Reading a nanobody interface with TusA

An arginine stands out from a helix of the sulfurtransferase TusA, from Alphaproteobacteria, with a lysine next door and a nonpolar patch nearby. This is the site that a 118-residue nanobody faces. Every structure and effect on binding here is a computed estimate, and none has been measured.

The target, possibly one domain of the full protein, is: MKYAVENKEIILDTSGTECPIPVLKARKLSQNLKDGCIVKVIATDPLAEVDFKHYCEQSQYIYLDCKKEKEKFIIRYKFKKKSS

The starting nanobody is: QVQLVESGGGLVQAGGSLRLSCAASRSDYYLDAMGWYRQAPGKQRELVADITGASDTNYADSVKGRFTIARDNAKNTAYLQMNSLKPEDTAVYYCNAIRRAGRLEFLWGQGTQVTVSS

Modelled complex:
Amino acid sequence: MKYAVENKEIILDTSGTECPIPVLKARKLSQNLKDGCIVKVIATDPLAEVDFKHYCEQSQYIYLDCKKEKEKFIIRYKFKKKSS
Amino acid sequence: QVQLVESGGGLVQAGGSLRLSCAASRSDYYLDAMGWYRQAPGKQRELVADITGASDTNYADSVKGRFTIARDNAKNTAYLQMNSLKPEDTAVYYCNAIRRAGRLEFLWGQGTQVTVSS
Repeated sequence: MKYAVENKEIILDTSGTECPIPVLKARKLSQNLKDGCIVKVIATDPLAEVDFKHYCEQSQYIYLDCKKEKEKFIIRYKFKKKSS
Repeated sequence: QVQLVESGGGLVQAGGSLRLSCAASRSDYYLDAMGWYRQAPGKQRELVADITGASDTNYADSVKGRFTIARDNAKNTAYLQMNSLKPEDTAVYYCNAIRRAGRLEFLWGQGTQVTVSS
């Protein structure tokens, strides 16, 4: 995985994987994220949009949007750390 | 209403081994993934290992080669074999599961303490 820091966006590429793997990758990534950063998920699983909406709801993250580009879904959400 | 019950934690000397088990309270549900996270004092909770129903595994870099995850799908039970334990592995280990029931459900156990003495 590689991320770009210019826009505080972290790119998570889950192409070629299916439920539950995209969410598992997102949960692993969350261990190293800073509060307020935007995660941009690239997915090919048609269930990814609904799965990330639910993941954000249960994790208290902010779901932003999902766009379809060619044969992929681009999902964005804002990561939130829990306050101590 | 599936509950996860961890067992197998305890005190062990560095270099030793422990085997954690996590049993779902019901076996009639399909669990899409099971795994363990851990949280040491003063640290954030971190992934240790997970395994899908299709036996795809994933490990944190810090445990690769030392820990092995497996599951028995018929019993909805996951196992974590922890070898070559180090004091830095000391933490509360939480079982986790993911289930699709229309939408994703995220299930967590209560945790089991693992303490590795030097």

Residues are numbered sequentially along each chain, without an antibody numbering scheme. All mutations are in the nanobody. Each design is built on the best design so far and compared with it, beginning with the starting sequence.

Does p.Asp50Ala retain, exceed or fall short of the starting design's binding? It is predicted to fall far short. In CDR2, Asp50 rests against the target's Leu24, and with alanine there is no reliable model of the complex. Alanine is shorter and uncharged, so lost reach or lost charge near a basic helix could be responsible.

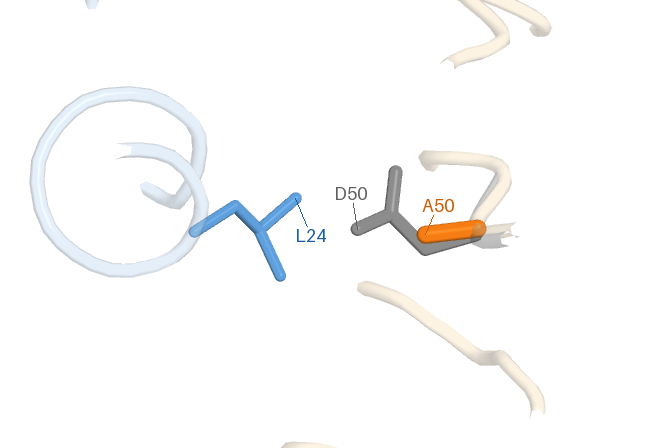
The p.Asp50Ala mutation is overlaid on the earlier pose beside target Leu24, with the old side chain gray, the new one orange and target residues blue. The close-ups each come from a single predicted structure, whose polar contacts are dashed; the text counts only contacts that most of the models share.

After p.Ala33Asp, does the nanobody bind more or less avidly? Far less avidly, the prediction suggests. Ala33 of CDR1 also lies against the target's Leu24, and the aspartate version finds no convincing placement. A carboxylate pressed against leucine would give up water without gaining a partner, and it may also be too large.

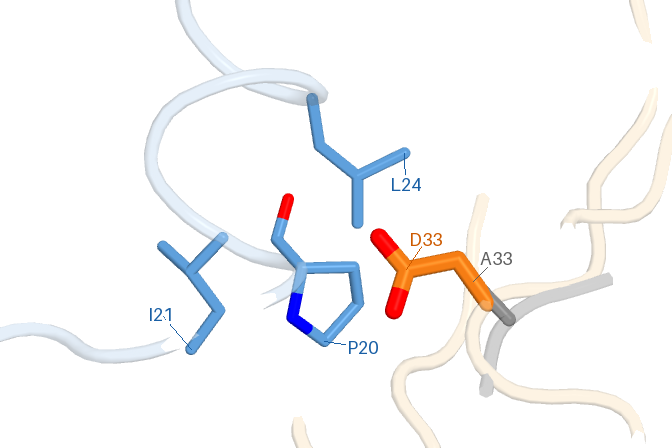
The p.Ala33Asp mutation is overlaid on the earlier pose near target Pro20, Ile21 and Leu24.

Does p.Asn58Trp improve recognition of the target? Yes, predicted recognition improves. Asn58 of CDR2 touches the target's Lys28 and hydrogen-bonds to it, whereas tryptophan keeps only the packing. The nanobody's Asp50 leaves Leu24 and forms a salt bridge with Lys28. Two other links disappear: the backbone hydrogen bond from nanobody Tyr59 to Lys28, and the salt bridge from nanobody Arg103 to target Glu57. A broad ring along the lysine's hydrocarbon stem, with an acid at its tip, plausibly outweighs these losses. Trp58 is carried forward.

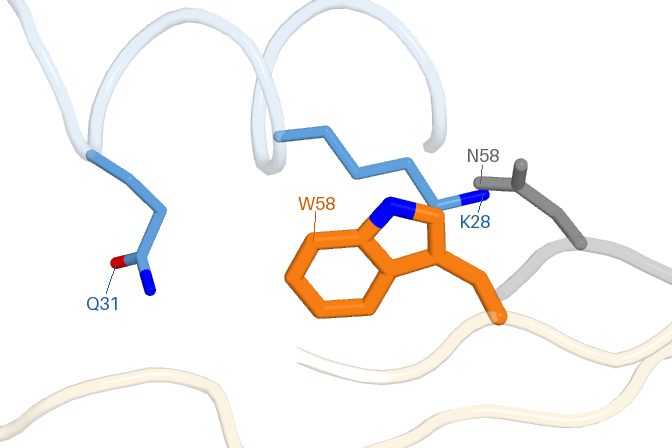
The p.Asn58Trp mutation is shown with target Lys28 and Gln31.

Would you expect p.Asn96Met + p.Phe106Met to destabilise the complex? Yes, it is likely to be severely destabilised. In CDR3, Asn96 hydrogen-bonds to the target's Arg27, while Phe106 nestles against its Val23, His54, Tyr55 and Gln58. With two methionines, no trustworthy binding arrangement emerges. A polar partner and an aromatic ring go together, so neither loss can be singled out.

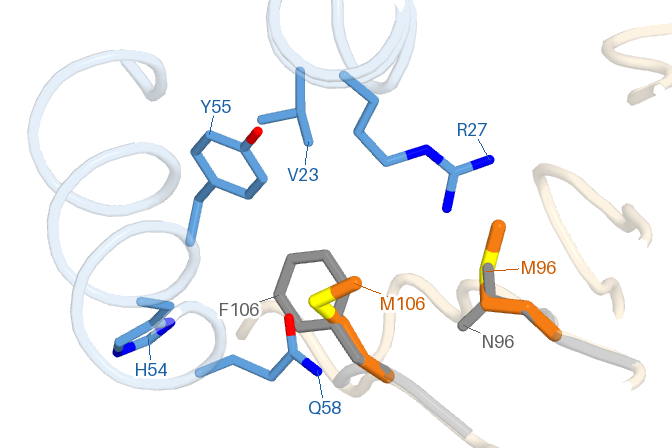
The p.Asn96Met + p.Phe106Met mutations are overlaid on the earlier pose among target Val23, Arg27, His54, Tyr55 and Gln58.

Is p.Thr52His + p.Arg103Asn neutral for binding? No, it is predicted to be beneficial. Thr52 of CDR2 only grazes the target's Ile21 and Leu24, but histidine settles against both and against Pro20. In CDR3, Asn103 leans on the target's His54 as arginine did. The nanobody's Gln44 and Arg100 also gain contacts with target Lys82 and Cys19, respectively. Fuller coverage of the nonpolar patch is an attractive explanation, although the two mutations are not separated. Both are kept.

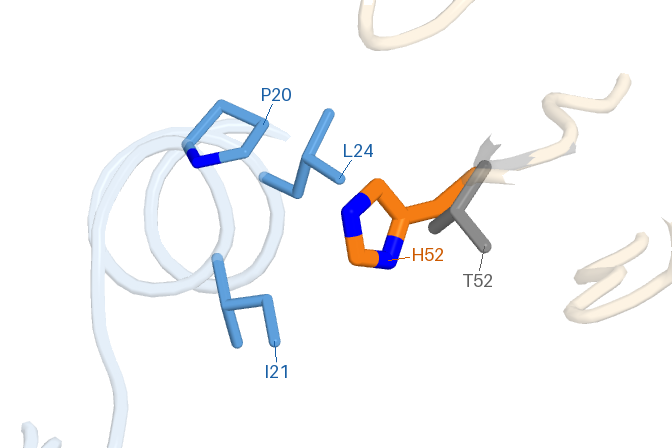
The p.Thr52His mutation is shown with target Pro20, Ile21 and Leu24.

Does p.His52Asn + p.Arg100His match, surpass or trail the best design so far? It trails by a wide margin in the prediction. Asn52 merely brushes the target's Ile21 and Leu24, giving up the close fit of the ring. His100 in CDR3 still touches the target's Cys19 but lacks arginine's salt bridge to its Asp51. The nanobody's Tyr37 also loses its hydrogen bond to target Arg27. Any of these losses could contribute.

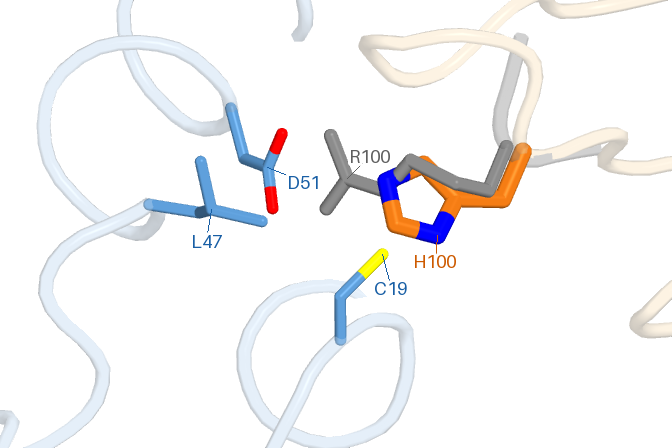
The p.Arg100His mutation is shown with target Cys19, Leu47 and Asp51.

Is binding more or less avid after p.Asp32Leu? More avid, according to the model. Both side chains at this CDR1 position lie against the target's Pro20, and leucine's hydrocarbon probably suits the proline ring better than a charge does. The gain comes despite lost contacts between nanobody Gln44 and target Lys82, nanobody Leu47 and target Arg27, and nanobody His52 and Pro20. Leu32 joins the best design so far.

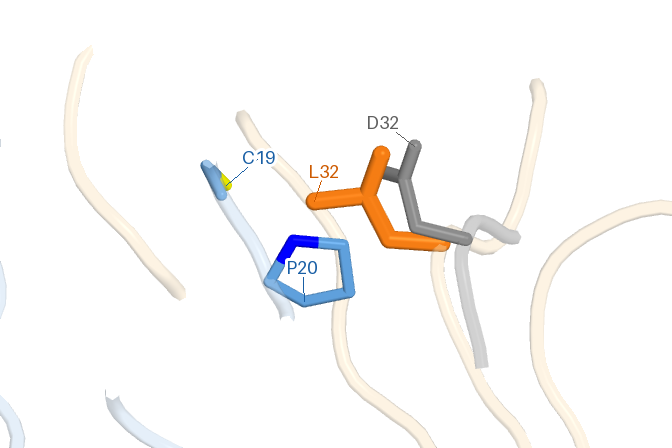
The p.Asp32Leu mutation is shown with target Cys19 and Pro20.

Does p.Leu32Ile give better recognition? No, computed recognition worsens. Isoleucine touches the target's Pro20 just as leucine does, so the contacts do not explain the difference. Branching closer to the backbone may fit this loop less comfortably.

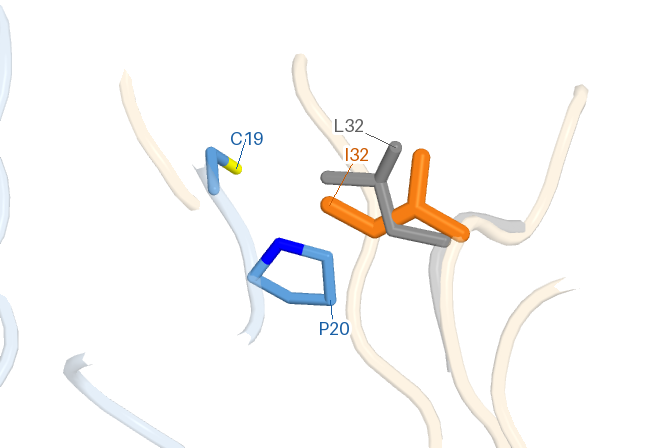
The p.Leu32Ile mutation is shown with target Cys19 and Pro20.

Should p.Leu104Tyr destabilise the complex? Yes, a large loss of stability is predicted. Leu104 of CDR3 sits against the target's Val23 and Asp51. Tyrosine keeps both neighbours and reaches Cys19 and Pro20 as well. The contacts alone do not account for the decline, but the rigid ring may crowd a space that leucine already fills. Touching more of the target need not mean fitting it better.

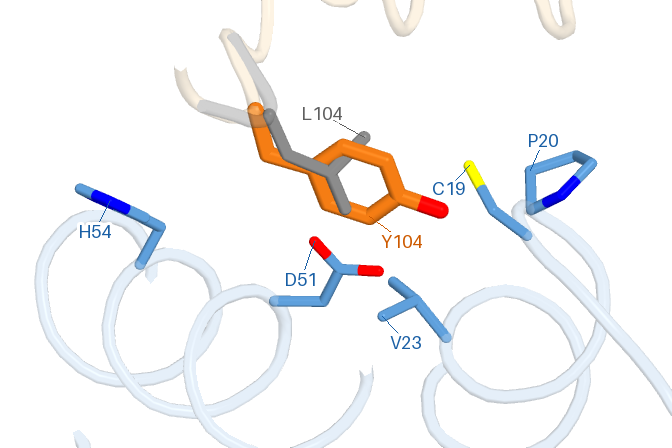
The p.Leu104Tyr mutation is shown with target Cys19, Pro20, Val23, Asp51 and His54.

Is p.Arg100Gln a neutral change? No, it is expected to be strongly detrimental. The salt bridge to the target's Asp51 vanishes, and glutamine only skims the target's Cys19 and Leu47. The nanobody's Leu104 gains contact with Cys19, apparently to little effect. A neutral amide seems a poor substitute for arginine's reach and charge.

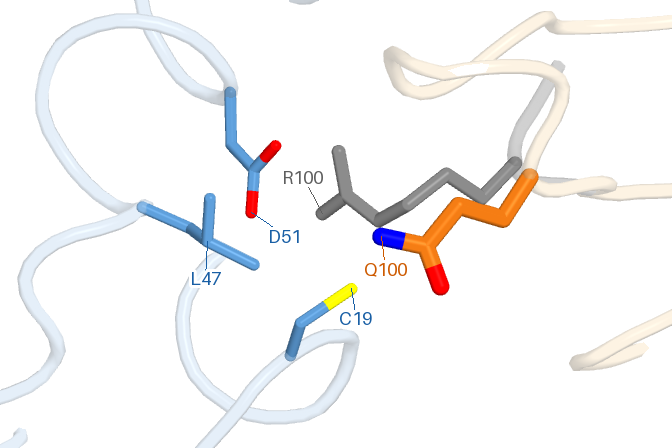
The p.Arg100Gln mutation is shown with target Cys19, Leu47 and Asp51.

Does p.Ile98Leu + p.Arg100Leu retain, exceed or fall short of the binding of the best design so far? It falls short in the prediction. Ile98 of CDR3 lightly touches the target's Leu24 and Arg27, and leucine adds an equally faint contact with Pro20. Leu100 gives up the bridge to target Asp51 and hardly reaches Cys19. The nanobody's Gln44, His52 and Phe106 pick up target Lys81, Pro20 and His54, respectively. The missing ion pair is the likelier cause, though this design alone cannot establish that.

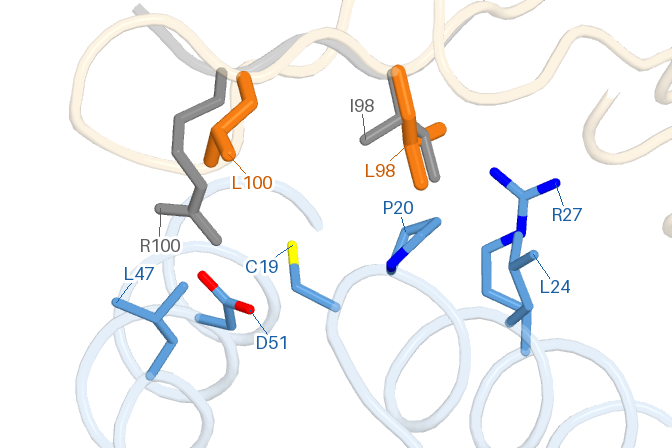
The p.Ile98Leu + p.Arg100Leu mutations are shown with target Cys19, Pro20, Leu24, Arg27, Leu47 and Asp51.

After p.Phe106Val, does the nanobody hold the target more or less avidly? Less avidly, the model suggests. Phenylalanine spans the target's Val23, Tyr55 and Gln58, while valine reaches only Gln58. The backbone at nanobody positions 104 and 106 now hydrogen-bonds to Gln58, and nanobody Gln44 meets target Lys81. These additions apparently cannot replace a ring that bridges two helices.

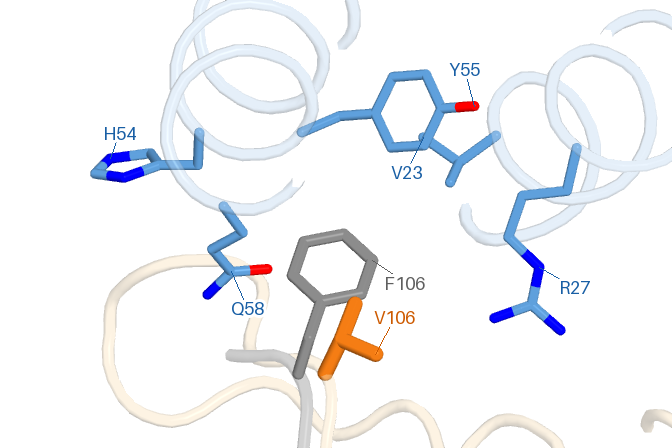
The p.Phe106Val mutation is shown with target Val23, Arg27, His54, Tyr55 and Gln58.

Does p.Asp50Asn improve recognition? No, predicted recognition worsens sharply. In the best design so far, Asp50 forms salt bridges with both Arg27 and Lys28 of the target. Asparagine makes neither and only glances off Leu24 and Arg27, although nanobody His52 regains target Pro20. Because the two side chains are nearly the same size, charge is probably what matters, which also fits the alanine result.

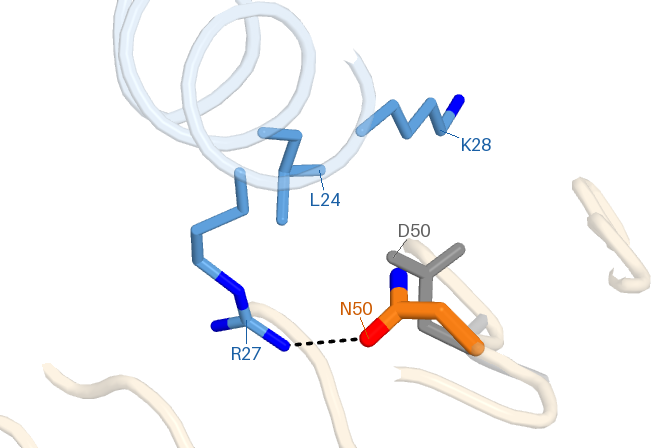
The p.Asp50Asn mutation is shown with target Leu24, Arg27 and Lys28.

Would you expect p.Arg100Tyr to destabilise the complex? Yes, the modelled complex is destabilised. Tyrosine makes only faint contact with the target's Cys19, Leu47 and Asp51, and nanobody Leu104 gains Cys19. The decline is smaller than with glutamine, for reasons the contacts leave unclear. As with every substitute for Arg100, the salt bridge is gone.

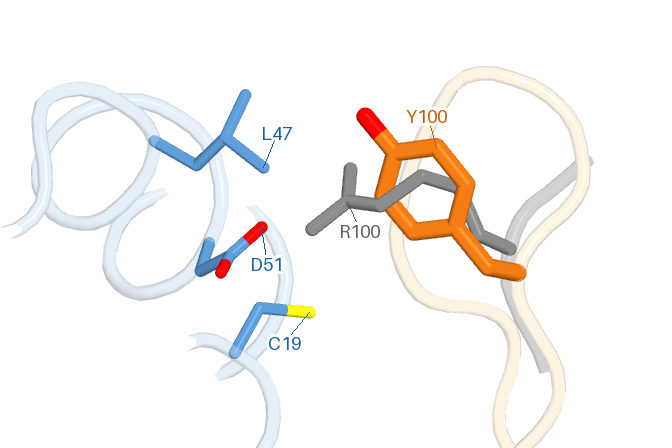
The p.Arg100Tyr mutation is shown with target Cys19, Leu47 and Asp51.

Is p.Ile98Leu alone neutral for binding? Yes, it is predicted to be about neutral. Leucine keeps the light contacts with the target's Leu24 and Arg27 and also brushes Pro20 and Val23, while the nanobody's Leu47 regains target Arg27. A loosely packed position seems to accept either isomer. This points to p.Arg100Leu as the costly half of the earlier pair. With no clear gain, Ile98 stays.

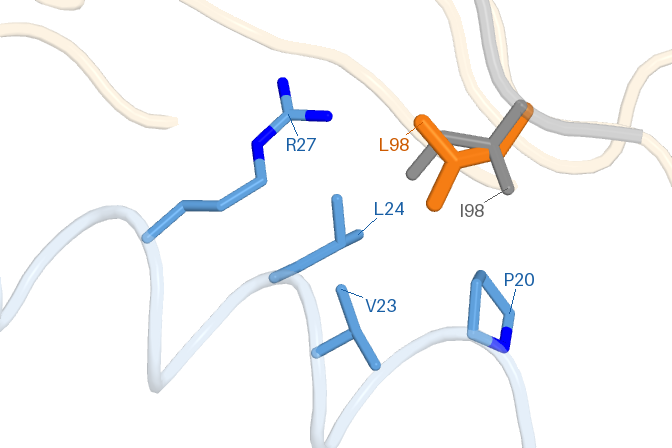
The p.Ile98Leu mutation is shown with target Pro20, Val23, Leu24 and Arg27.

Does p.Ala33Gly + p.Asp50Ile match, surpass or trail the best design so far? It is predicted to trail far behind. Glycine removes the methyl group that meets the target's Leu24, isoleucine removes the charge that pairs with its Arg27 and Lys28, and the complex cannot be modelled with confidence. The other mutations of Asp50 suggest that losing the acid could suffice, so the effect of glycine remains unknown.

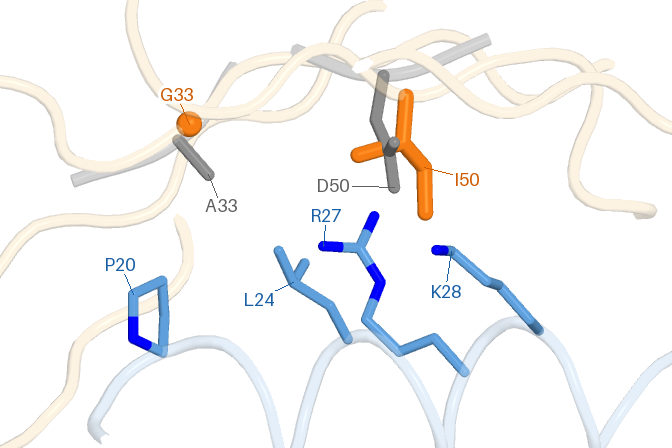
The p.Ala33Gly + p.Asp50Ile mutations are overlaid on the earlier pose near target Pro20, Leu24, Arg27 and Lys28.

The best design overall carries p.Asp32Leu + p.Thr52His + p.Asn58Trp + p.Arg103Asn. It is predicted to bind far better than the starting nanobody, with moderate confidence in the modelled interface.

Its sequence is: QVQLVESGGGLVQAGGSLRLSCAASRSDYYLLAMGWYRQAPGKQRELVADIHGASDTWYADSVKGRFTIARDNAKNTAYLQMNSLKPEDTAVYYCNAIRRAGNLEFLWGQGTQVTVSS

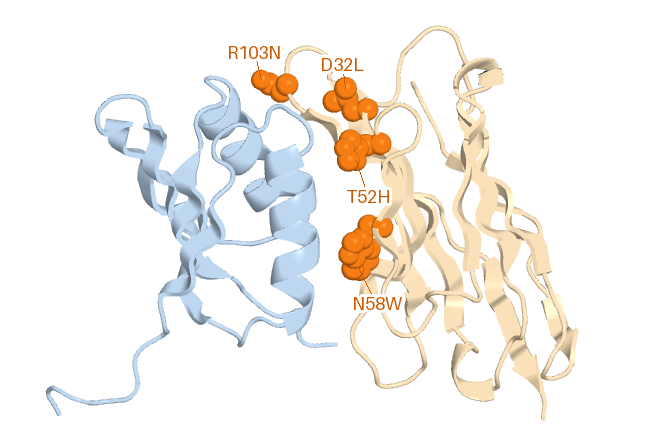
The whole final complex is shown with the target pale blue, the nanobody pale orange and the side chains that differ from the start as orange spheres.

Against this target, the predictions favour two charged anchors on the nanobody: aspartate at 50 for the target's Arg27 and Lys28, and arginine at 100 for its Asp51. Around them, they favour tryptophan at 58 along target Lys28, leucine at 32 on Pro20, alanine at 33 on Leu24, leucine at 104 beside Val23, and phenylalanine at 106 across Val23, Tyr55 and Gln58. Histidine at 52, on target Ile21 and Leu24, and asparagine at 103, on His54, are favoured as a pair. The nanobody's Tyr37 and Asn96 hydrogen-bond to Arg27, though neither is tested alone, and position 98 accepts isoleucine or leucine. The predictions argue against neutralising either anchor, placing an acid at 33, swapping leucine for isoleucine at 32, enlarging 104 to tyrosine or shrinking 106 to valine.